Scientist: The target is WapI, an immunity protein from Bacillus, and the binder is an 82-residue minibinder.

The target sequence is: MAKIKDDCIELELTPRRYQELDDDPFILSVFELLENKKAVVRDFSAVLLESEYKVLISGIETMIKGNQDSISLETIEPFLFLSIDQENGNYRIKIKIIFDDYKESKSNSNLFEINCNEEKLESFVTALKLNLENTKNPSKLP

The starting design is: QRHPIKKLYDAFKKWGSKEELEIIKEVYEIGRDKKVSKELREGIRVMLYNAGKKVFNEKDFQAIKGDLVERMNKIIAIVRSQ

Co-folded model of the target and the binder:
Amino acid sequence: MAKIKDDCIELELTPRRYQELDDDPFILSVFELLENKKAVVRDFSAVLLESEYKVLISGIETMIKGNQDSISLETIEPFLFLSIDQENGNYRIKIKIIFDDYKESKSNSNLFEINCNEEKLESFVTALKLNLENTKNPSKLP
Amino acid sequence: QRHPIKKLYDAFKKWGSKEELEIIKEVYEIGRDKKVSKELREGIRVMLYNAGKKVFNEKDFQAIKGDLVERMNKIIAIVRSQ
Repeated sequence: MAKIKDDCIELELTPRRYQELDDDPFILSVFELLENKKAVVRDFSAVLLESEYKVLISGIETMIKGNQDSISLETIEPFLFLSIDQENGNYRIKIKIIFDDYKESKSNSNLFEINCNEEKLESFVTALKLNLENTKNPSKLP
Repeated sequence: QRHPIKKLYDAFKKWGSKEELEIIKEVYEIGRDKKVSKELREGIRVMLYNAGKKVFNEKDFQAIKGDLVERMNKIIAIVRSQ
């Protein structure tokens, strides 16, 4: 599972498998967002493109190497704005959910922030890479 | 209805032409292209979301497809002219 959190906000965004043998570019995914341990999003059937995961992974790796101070990603389904900014080894992950239909409650905020160090970000990107690779070799999954 | 944009893609795959499926695929790429203005990218997502929410069967899809394809072709033309 690919999970990252601070004291207040927890994000899981885990690629699981391609949906079909046919030319379907969407990857079945877990998208879960917790605020103070309460589910804002709990979607075990979310769908993201492989290219969206690749952009996220490459972007995080570029930041960790010190070649960029910020990255952003806008996914199609769910419509998710995700950005990561770095200042002096402190990383701020912003998650914006545009449409209330993805949320467990319509009264919640649509902008969430995770503050973390480089070690947590490295663990997250490592988990993203491992899980994305496993979607290509489903016979090797436990 | 949690996945209206994916549902719309599936409708094009099931009931659209190959050409129409390629049109929506290109619009997906435009909607994620950082060289395209944020306003246009967000407008694309709202358009696709609202269209997907209207599609429950083939009849619903056929009812909205013509207008949607026309709008998508205009978006592609705008982007290609830049």

Where on WapI does it sit?

Colleague: On a site made mostly of strands and loops. The target's Phe26, Val47, Leu49, Ile76 and Phe79 offer hydrophobic surface, accompanied by the acidic Asp24, Asp43, Glu74, Glu77 and Asp101. Every structure here, and every gain, loss or neutral effect, is computed rather than measured.

Scientist: What does Lys6Tyr, in the binder's first helix, do?

Colleague: This mutant is less likely to bind than the starting design, by the model. Lys6 forms a salt bridge with the target's Asp24, lies against Phe26 and Val47, and hydrogen-bonds through its backbone to Glu77. Tyrosine removes the positive charge, a plausible cost, but the mutant cannot be placed reliably, so its contacts are unknown.

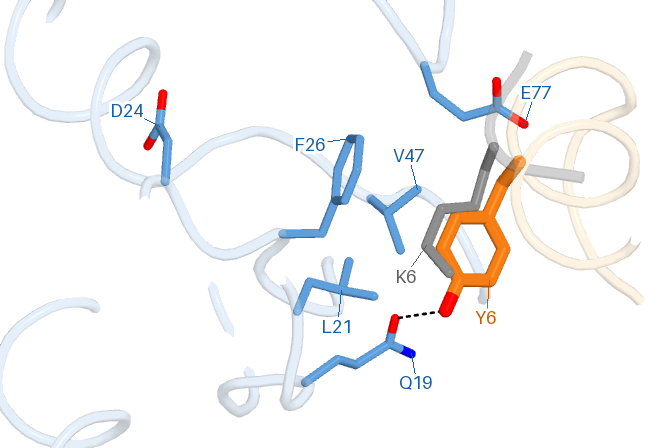
Lys6Tyr, with the old side chain in gray, the new one in orange, and target residues including Asp24, Phe26, Val47 and Glu77 in blue. Only one of the repeated predictions is pictured each time, with dashes for its possible hydrogen bonds; only those that persist from model to model count as bonds in the text.

Scientist: And Glu42Phe, in the third helix?

Colleague: The model finds it about as likely to bind. The glutamate only grazes the target's Phe79, while phenylalanine rests against Phe79 and Ile98. Other shifts, including a lost salt bridge between binder Arg2 and target Glu104, may offset that packing. The starting design stays.

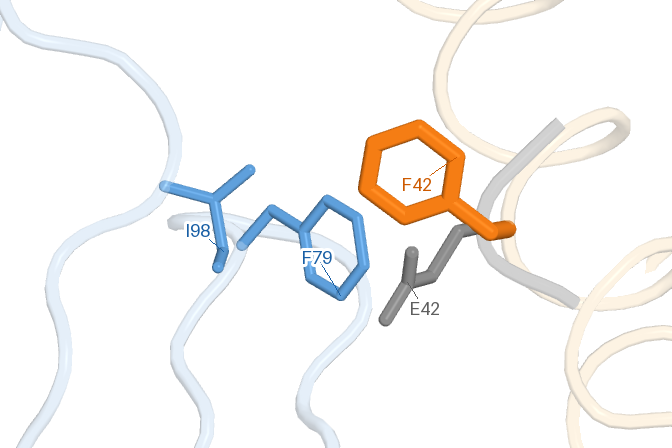
Glu42Phe beside the target's Phe79 and Ile98.

Scientist: How does Lys6Met fare?

Colleague: Binding is predicted to be less likely. Methionine is long and flexible like lysine and could in principle cover the target's Phe26 and Val47, but it has no charge to pair with Asp24. That explanation is an inference, since no dependable complex emerges.

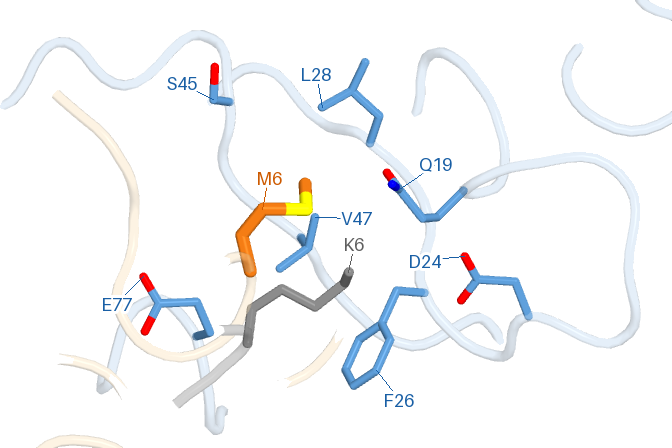
Lys6Met with the target's Asp24, Phe26, Val47 and Glu77.

Scientist: What about His3Glu, in the binder's opening loop?

Colleague: It is also less likely to bind, by the model. His3 hydrogen-bonds to the target's Asp43 and the backbone of Ser45, and touches Glu77. The mutant's position is uncertain, but a carboxylate would probably be repelled by those acids.

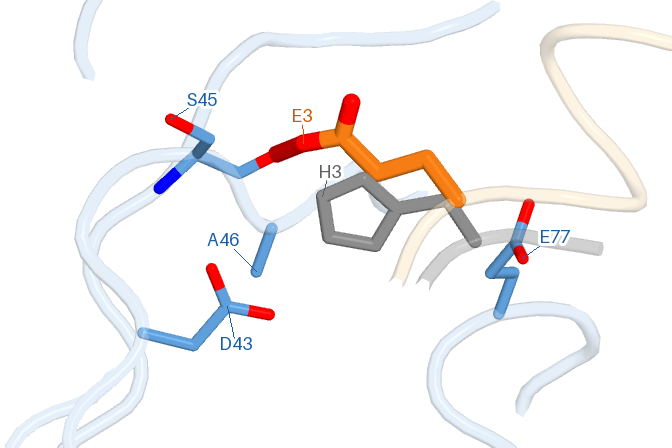
His3Glu among the target's Asp43, Ser45, Ala46 and Glu77.

Scientist: What happens with Lys34Tyr, in the loop after the second helix?

Colleague: The predicted chance of binding is essentially unchanged. Lysine hydrogen-bonds to the side chain and backbone of the target's Ser72, whereas tyrosine bonds to the backbone of Glu74. One polar attachment seems to stand in for the other, and the mutation is not kept.

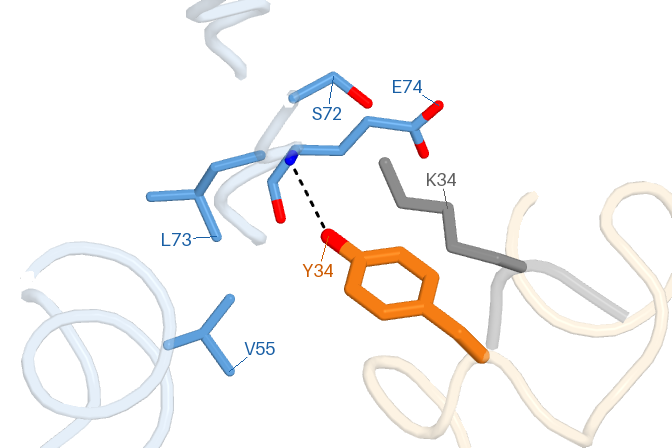
Lys34Tyr near the target's Val55, Ser72, Leu73 and Glu74.

Scientist: Suppose Lys6Leu comes together with Arg45Leu, in the third helix.

Colleague: The model makes that pair less likely to bind, with no trustworthy placement. Binder Arg45 has a salt bridge to the target's Glu74, hydrogen bonds to the backbone of Glu74 and Thr75, and packing that includes Ile76 and Phe79. Leucines can supply neither those polar bonds nor Lys6's bridge to target Asp24, though the blame cannot be divided between the mutations.

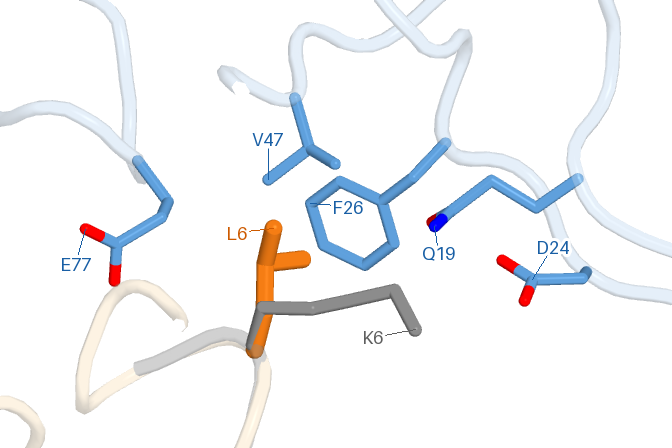
Lys6Leu, with the mutant laid onto the earlier design's pose, near the target's Asp24, Phe26, Val47 and Glu77.

Scientist: And Tyr9Leu, in the first helix?

Colleague: Less likely to bind, according to the model. Tyr9 sets its ring against the target's Pro25 and Phe26 and hydrogen-bonds to the backbone of Asp23. Leucine lacks both ring and hydroxyl, and without a reliable structure it is unclear which matters more. The starting design is still the best design so far.

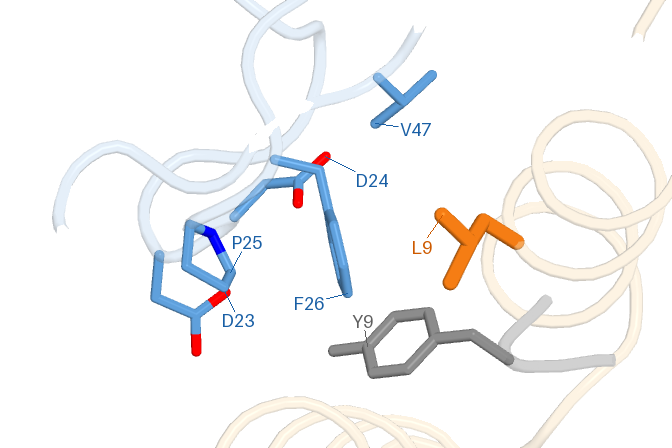
Tyr9Leu with the target's Asp23, Asp24, Pro25 and Phe26.

Scientist: What does Tyr28Ile, in the second helix, do?

Colleague: This mutant is far more likely to bind, by the model, and becomes the best design so far. Tyrosine contacts the target's Phe26 and Ile76; isoleucine keeps both and adds Leu49. A compact aliphatic side chain may fit this hydrophobic patch better than a bulky ring with a polar tip. Elsewhere, binder Arg2 gains packing and a salt bridge with target Asp43, while binder Arg45 loses its hydrogen bonds to the target's backbone, so the effect may not be purely local.

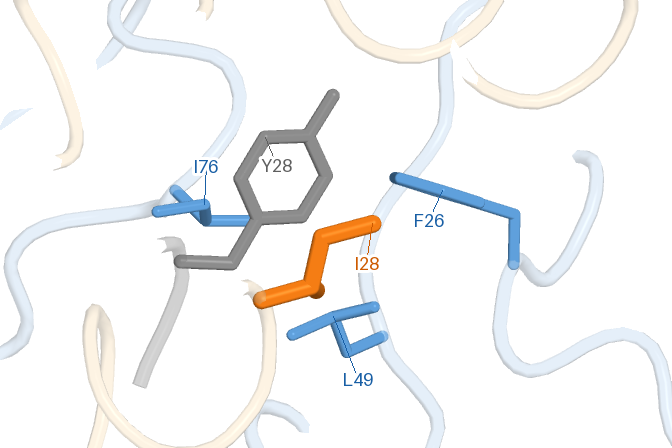
Tyr28Ile beside the target's Phe26, Leu49 and Ile76.

Scientist: With Ile28 in place, what about Arg45Lys?

Colleague: The model rates it more likely to bind. Lysine keeps the salt bridge to the target's Glu74 and the contact with Ile76, and restores a hydrogen bond to the backbone of Thr75. Its smaller charged group perhaps suits this spot better, even though the binder's Arg2 and His3 give up some contacts. The best design so far now carries Ile28 and Lys45.

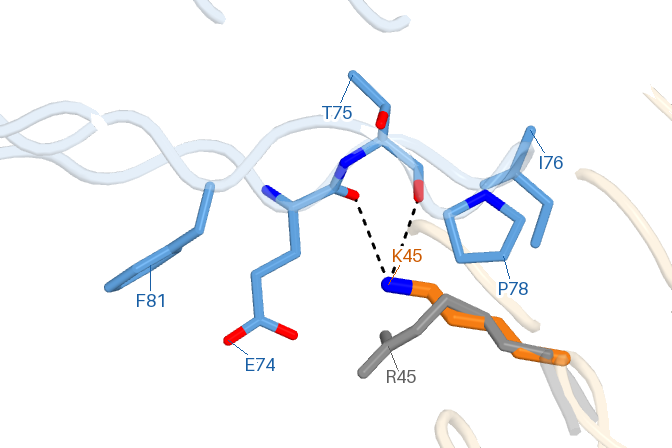
Arg45Lys with the target's Glu74, Thr75, Ile76 and Pro78.

Scientist: How does Glu42Arg do on that background?

Colleague: It makes binding less likely, by the model. Binder Glu42 sits close to the target's Glu74, so reversing its charge looks attractive, yet arginine finds no lasting partner. Among other shifts, binder Lys45 loses its hydrogen bond to target Thr75. Removing an apparent repulsion does not automatically create a salt bridge.

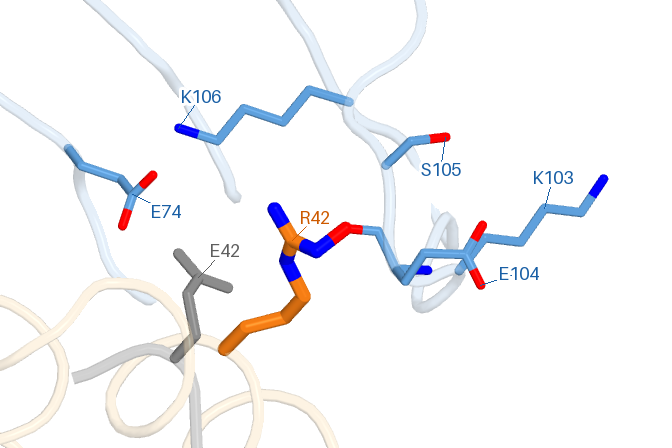
Glu42Arg with the target's Glu74, Lys103, Glu104 and Lys106.

Scientist: Back in the first helix, what comes of Lys6Ala?

Colleague: The mutant is predicted to be far less likely to bind than the best design so far. Alanine still touches the target's Phe26 and Val47 and keeps the backbone hydrogen bond to Glu77, but the salt bridge to Asp24 is gone. Binder His3 also loses its bond to target Ser45. Taken with the tyrosine, methionine and leucine mutants, this suggests that lysine's charge is what matters most here.

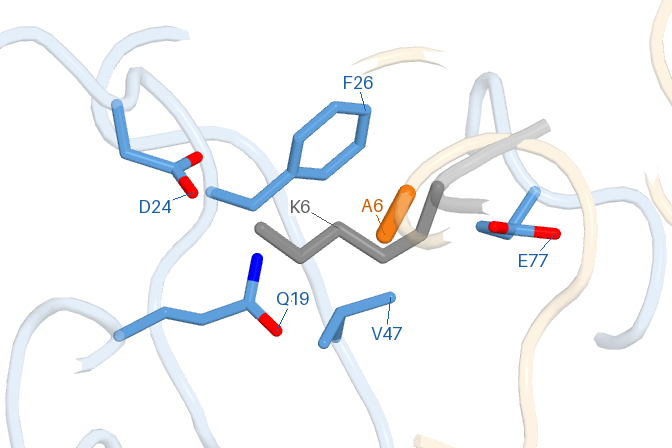
Lys6Ala near the target's Asp24, Phe26, Val47 and Glu77.

Scientist: And Glu42Lys?

Colleague: By the model, it is less likely to bind. Like arginine, lysine ends the like-charge approach to the target's Glu74 but makes no stable contact of its own. This time nothing is lost elsewhere, so the contacts do not explain why both positive residues fall behind glutamate.

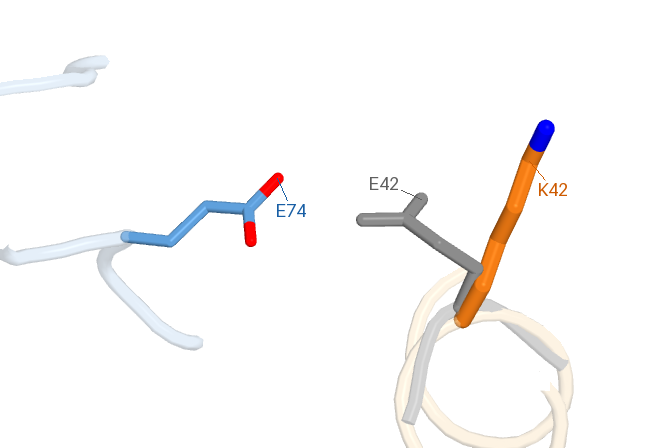
Glu42Lys and the target's Glu74.

Scientist: What about Pro4Arg, at the start of the first helix?

Colleague: Binding becomes less likely in the prediction. Proline only brushes the target's Glu77, while arginine, which has a backbone NH, hydrogen-bonds to it through the main chain. However, binder His3 trades its packing against target Glu77 for Ser45. Proline's rigidity may help position the neighbouring loop, and it stays.

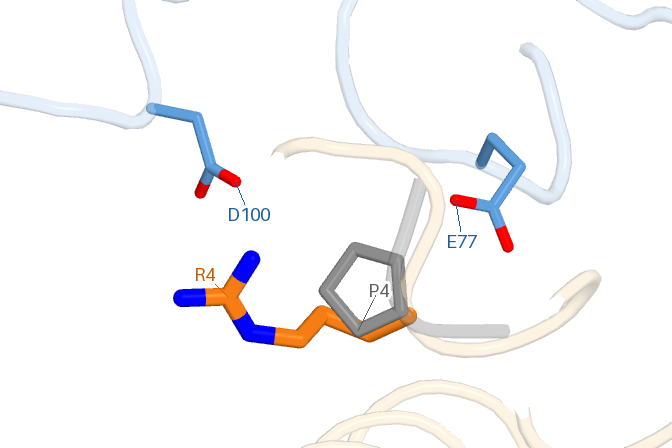
Pro4Arg beside the target's Glu77 and Asp100.

Scientist: What does Ala11Ser, further along that helix, do?

Colleague: It leaves the design about equally likely to bind, by the model. Neither side chain has a persistent contact with WapI, which fits a neutral result. Alanine is retained.

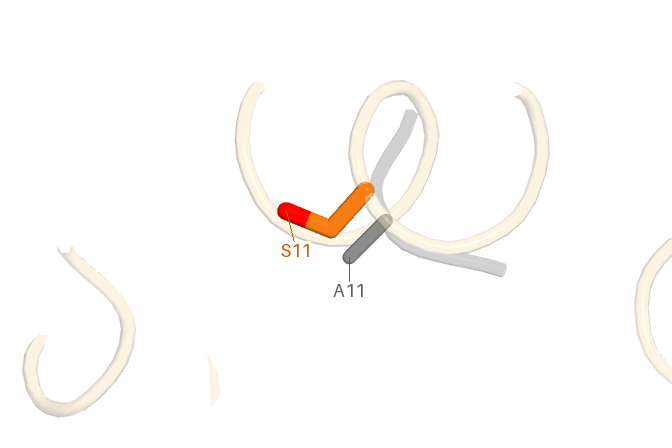
Ala11Ser, with no target residue close enough to be drawn.

Scientist: How about Arg2Trp, in the opening loop?

Colleague: The model judges it less likely to bind. In the best design so far, Arg2 forms a salt bridge with the target's Asp43. Tryptophan loses that and settles nowhere on the target, so its large ring apparently offers nothing in exchange for the charge.

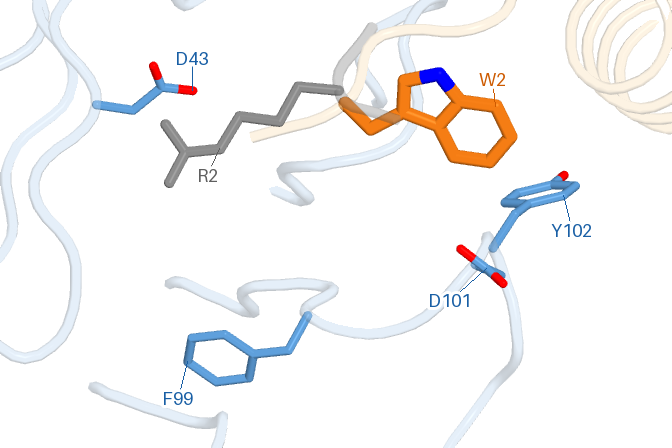
Arg2Trp with the target's Asp43, Phe99, Asp101 and Tyr102.

Scientist: And Arg2Pro at the same position?

Colleague: Far less likely to bind, by the model. The bridge to the target's Asp43 again disappears, and proline only skims Glu77, Asp101 and Tyr102. Binder Gln1 picks up some packing, but binder Lys45 loses its bond to target Thr75, and binder Tyr49 leaves target Pro78. Proline's restricted backbone may disturb the wider interface, which could explain a steeper drop than with tryptophan.

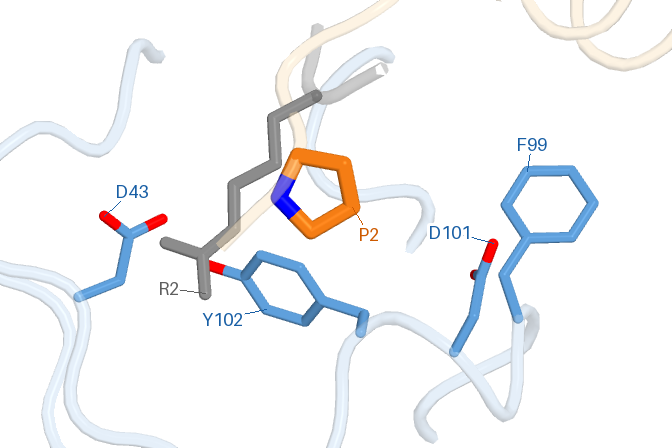
Arg2Pro near the target's Asp43, Phe99, Asp101 and Tyr102.

Scientist: What happens when His3Tyr is combined with Ile28Leu?

Colleague: That mutant is more likely to bind, by the model, and both mutations are kept. Like histidine, Tyr3 hydrogen-bonds to the target's Asp43 and contacts Ala46, Val47 and Glu77. It gives up the bond to the Ser45 backbone but adds packing against Asp43 and Phe79. Binder Leu28 holds on to the target's Phe26 and Leu49, while both it and binder Ile5 lose touch with target Ile76. Tyrosine's broader packing may be the benefit, but neither mutation appears alone, so the credit belongs to the pair.

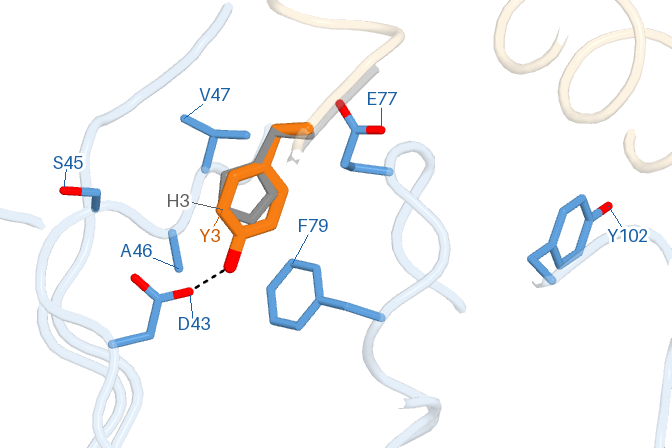
His3Tyr among the target's Asp43, Ser45, Ala46, Val47, Glu77 and Phe79.

Scientist: Which design is best overall?

Colleague: That one. It differs from the start by His3Tyr, Tyr28Leu and Arg45Lys, has a confidently predicted interface, and is far more likely to bind than the starting design, by the model.

Its sequence is: QRYPIKKLYDAFKKWGSKEELEIIKEVLEIGRDKKVSKELREGIKVMLYNAGKKVFNEKDFQAIKGDLVERMNKIIAIVRSQ

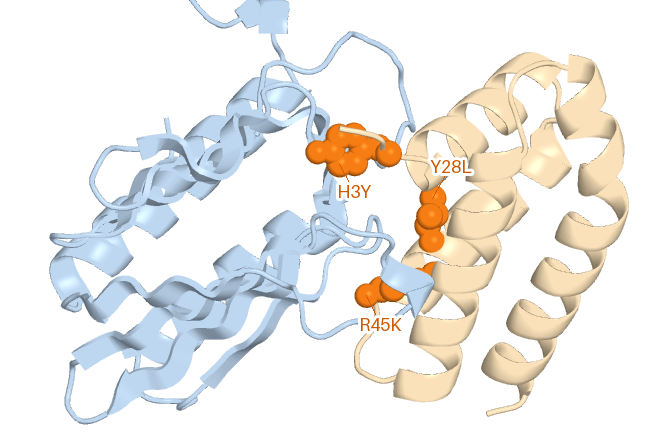
The whole final complex, with the target in pale blue, the binder in pale orange, and side chains that differ from the start as orange spheres.

Scientist: So what does WapI want from a binder?

Colleague: The predictions favor well-placed positive charges around a fitted hydrophobic contact. Binder position 6 calls for lysine, paired with target Asp24, and at position 45 lysine is preferred to arginine against target Glu74. Position 28 favors an aliphatic side chain on the target's Phe26 and Leu49: isoleucine, or leucine alongside Tyr3. Position 3 suits a ring that can hydrogen-bond to target Asp43, and position 9 a tyrosine against the target's Pro25 and Phe26. The binder's Pro4 and Arg2 also outdo their replacements, although Arg2 has no steady contact in the final complex.

The predictions argue against uncharged residues at binder position 6, an acid at position 3, and tryptophan or especially proline at position 2. They also discourage adding positive charge simply because the site is acidic: at binder position 42, arginine and lysine find no partner and make binding less likely.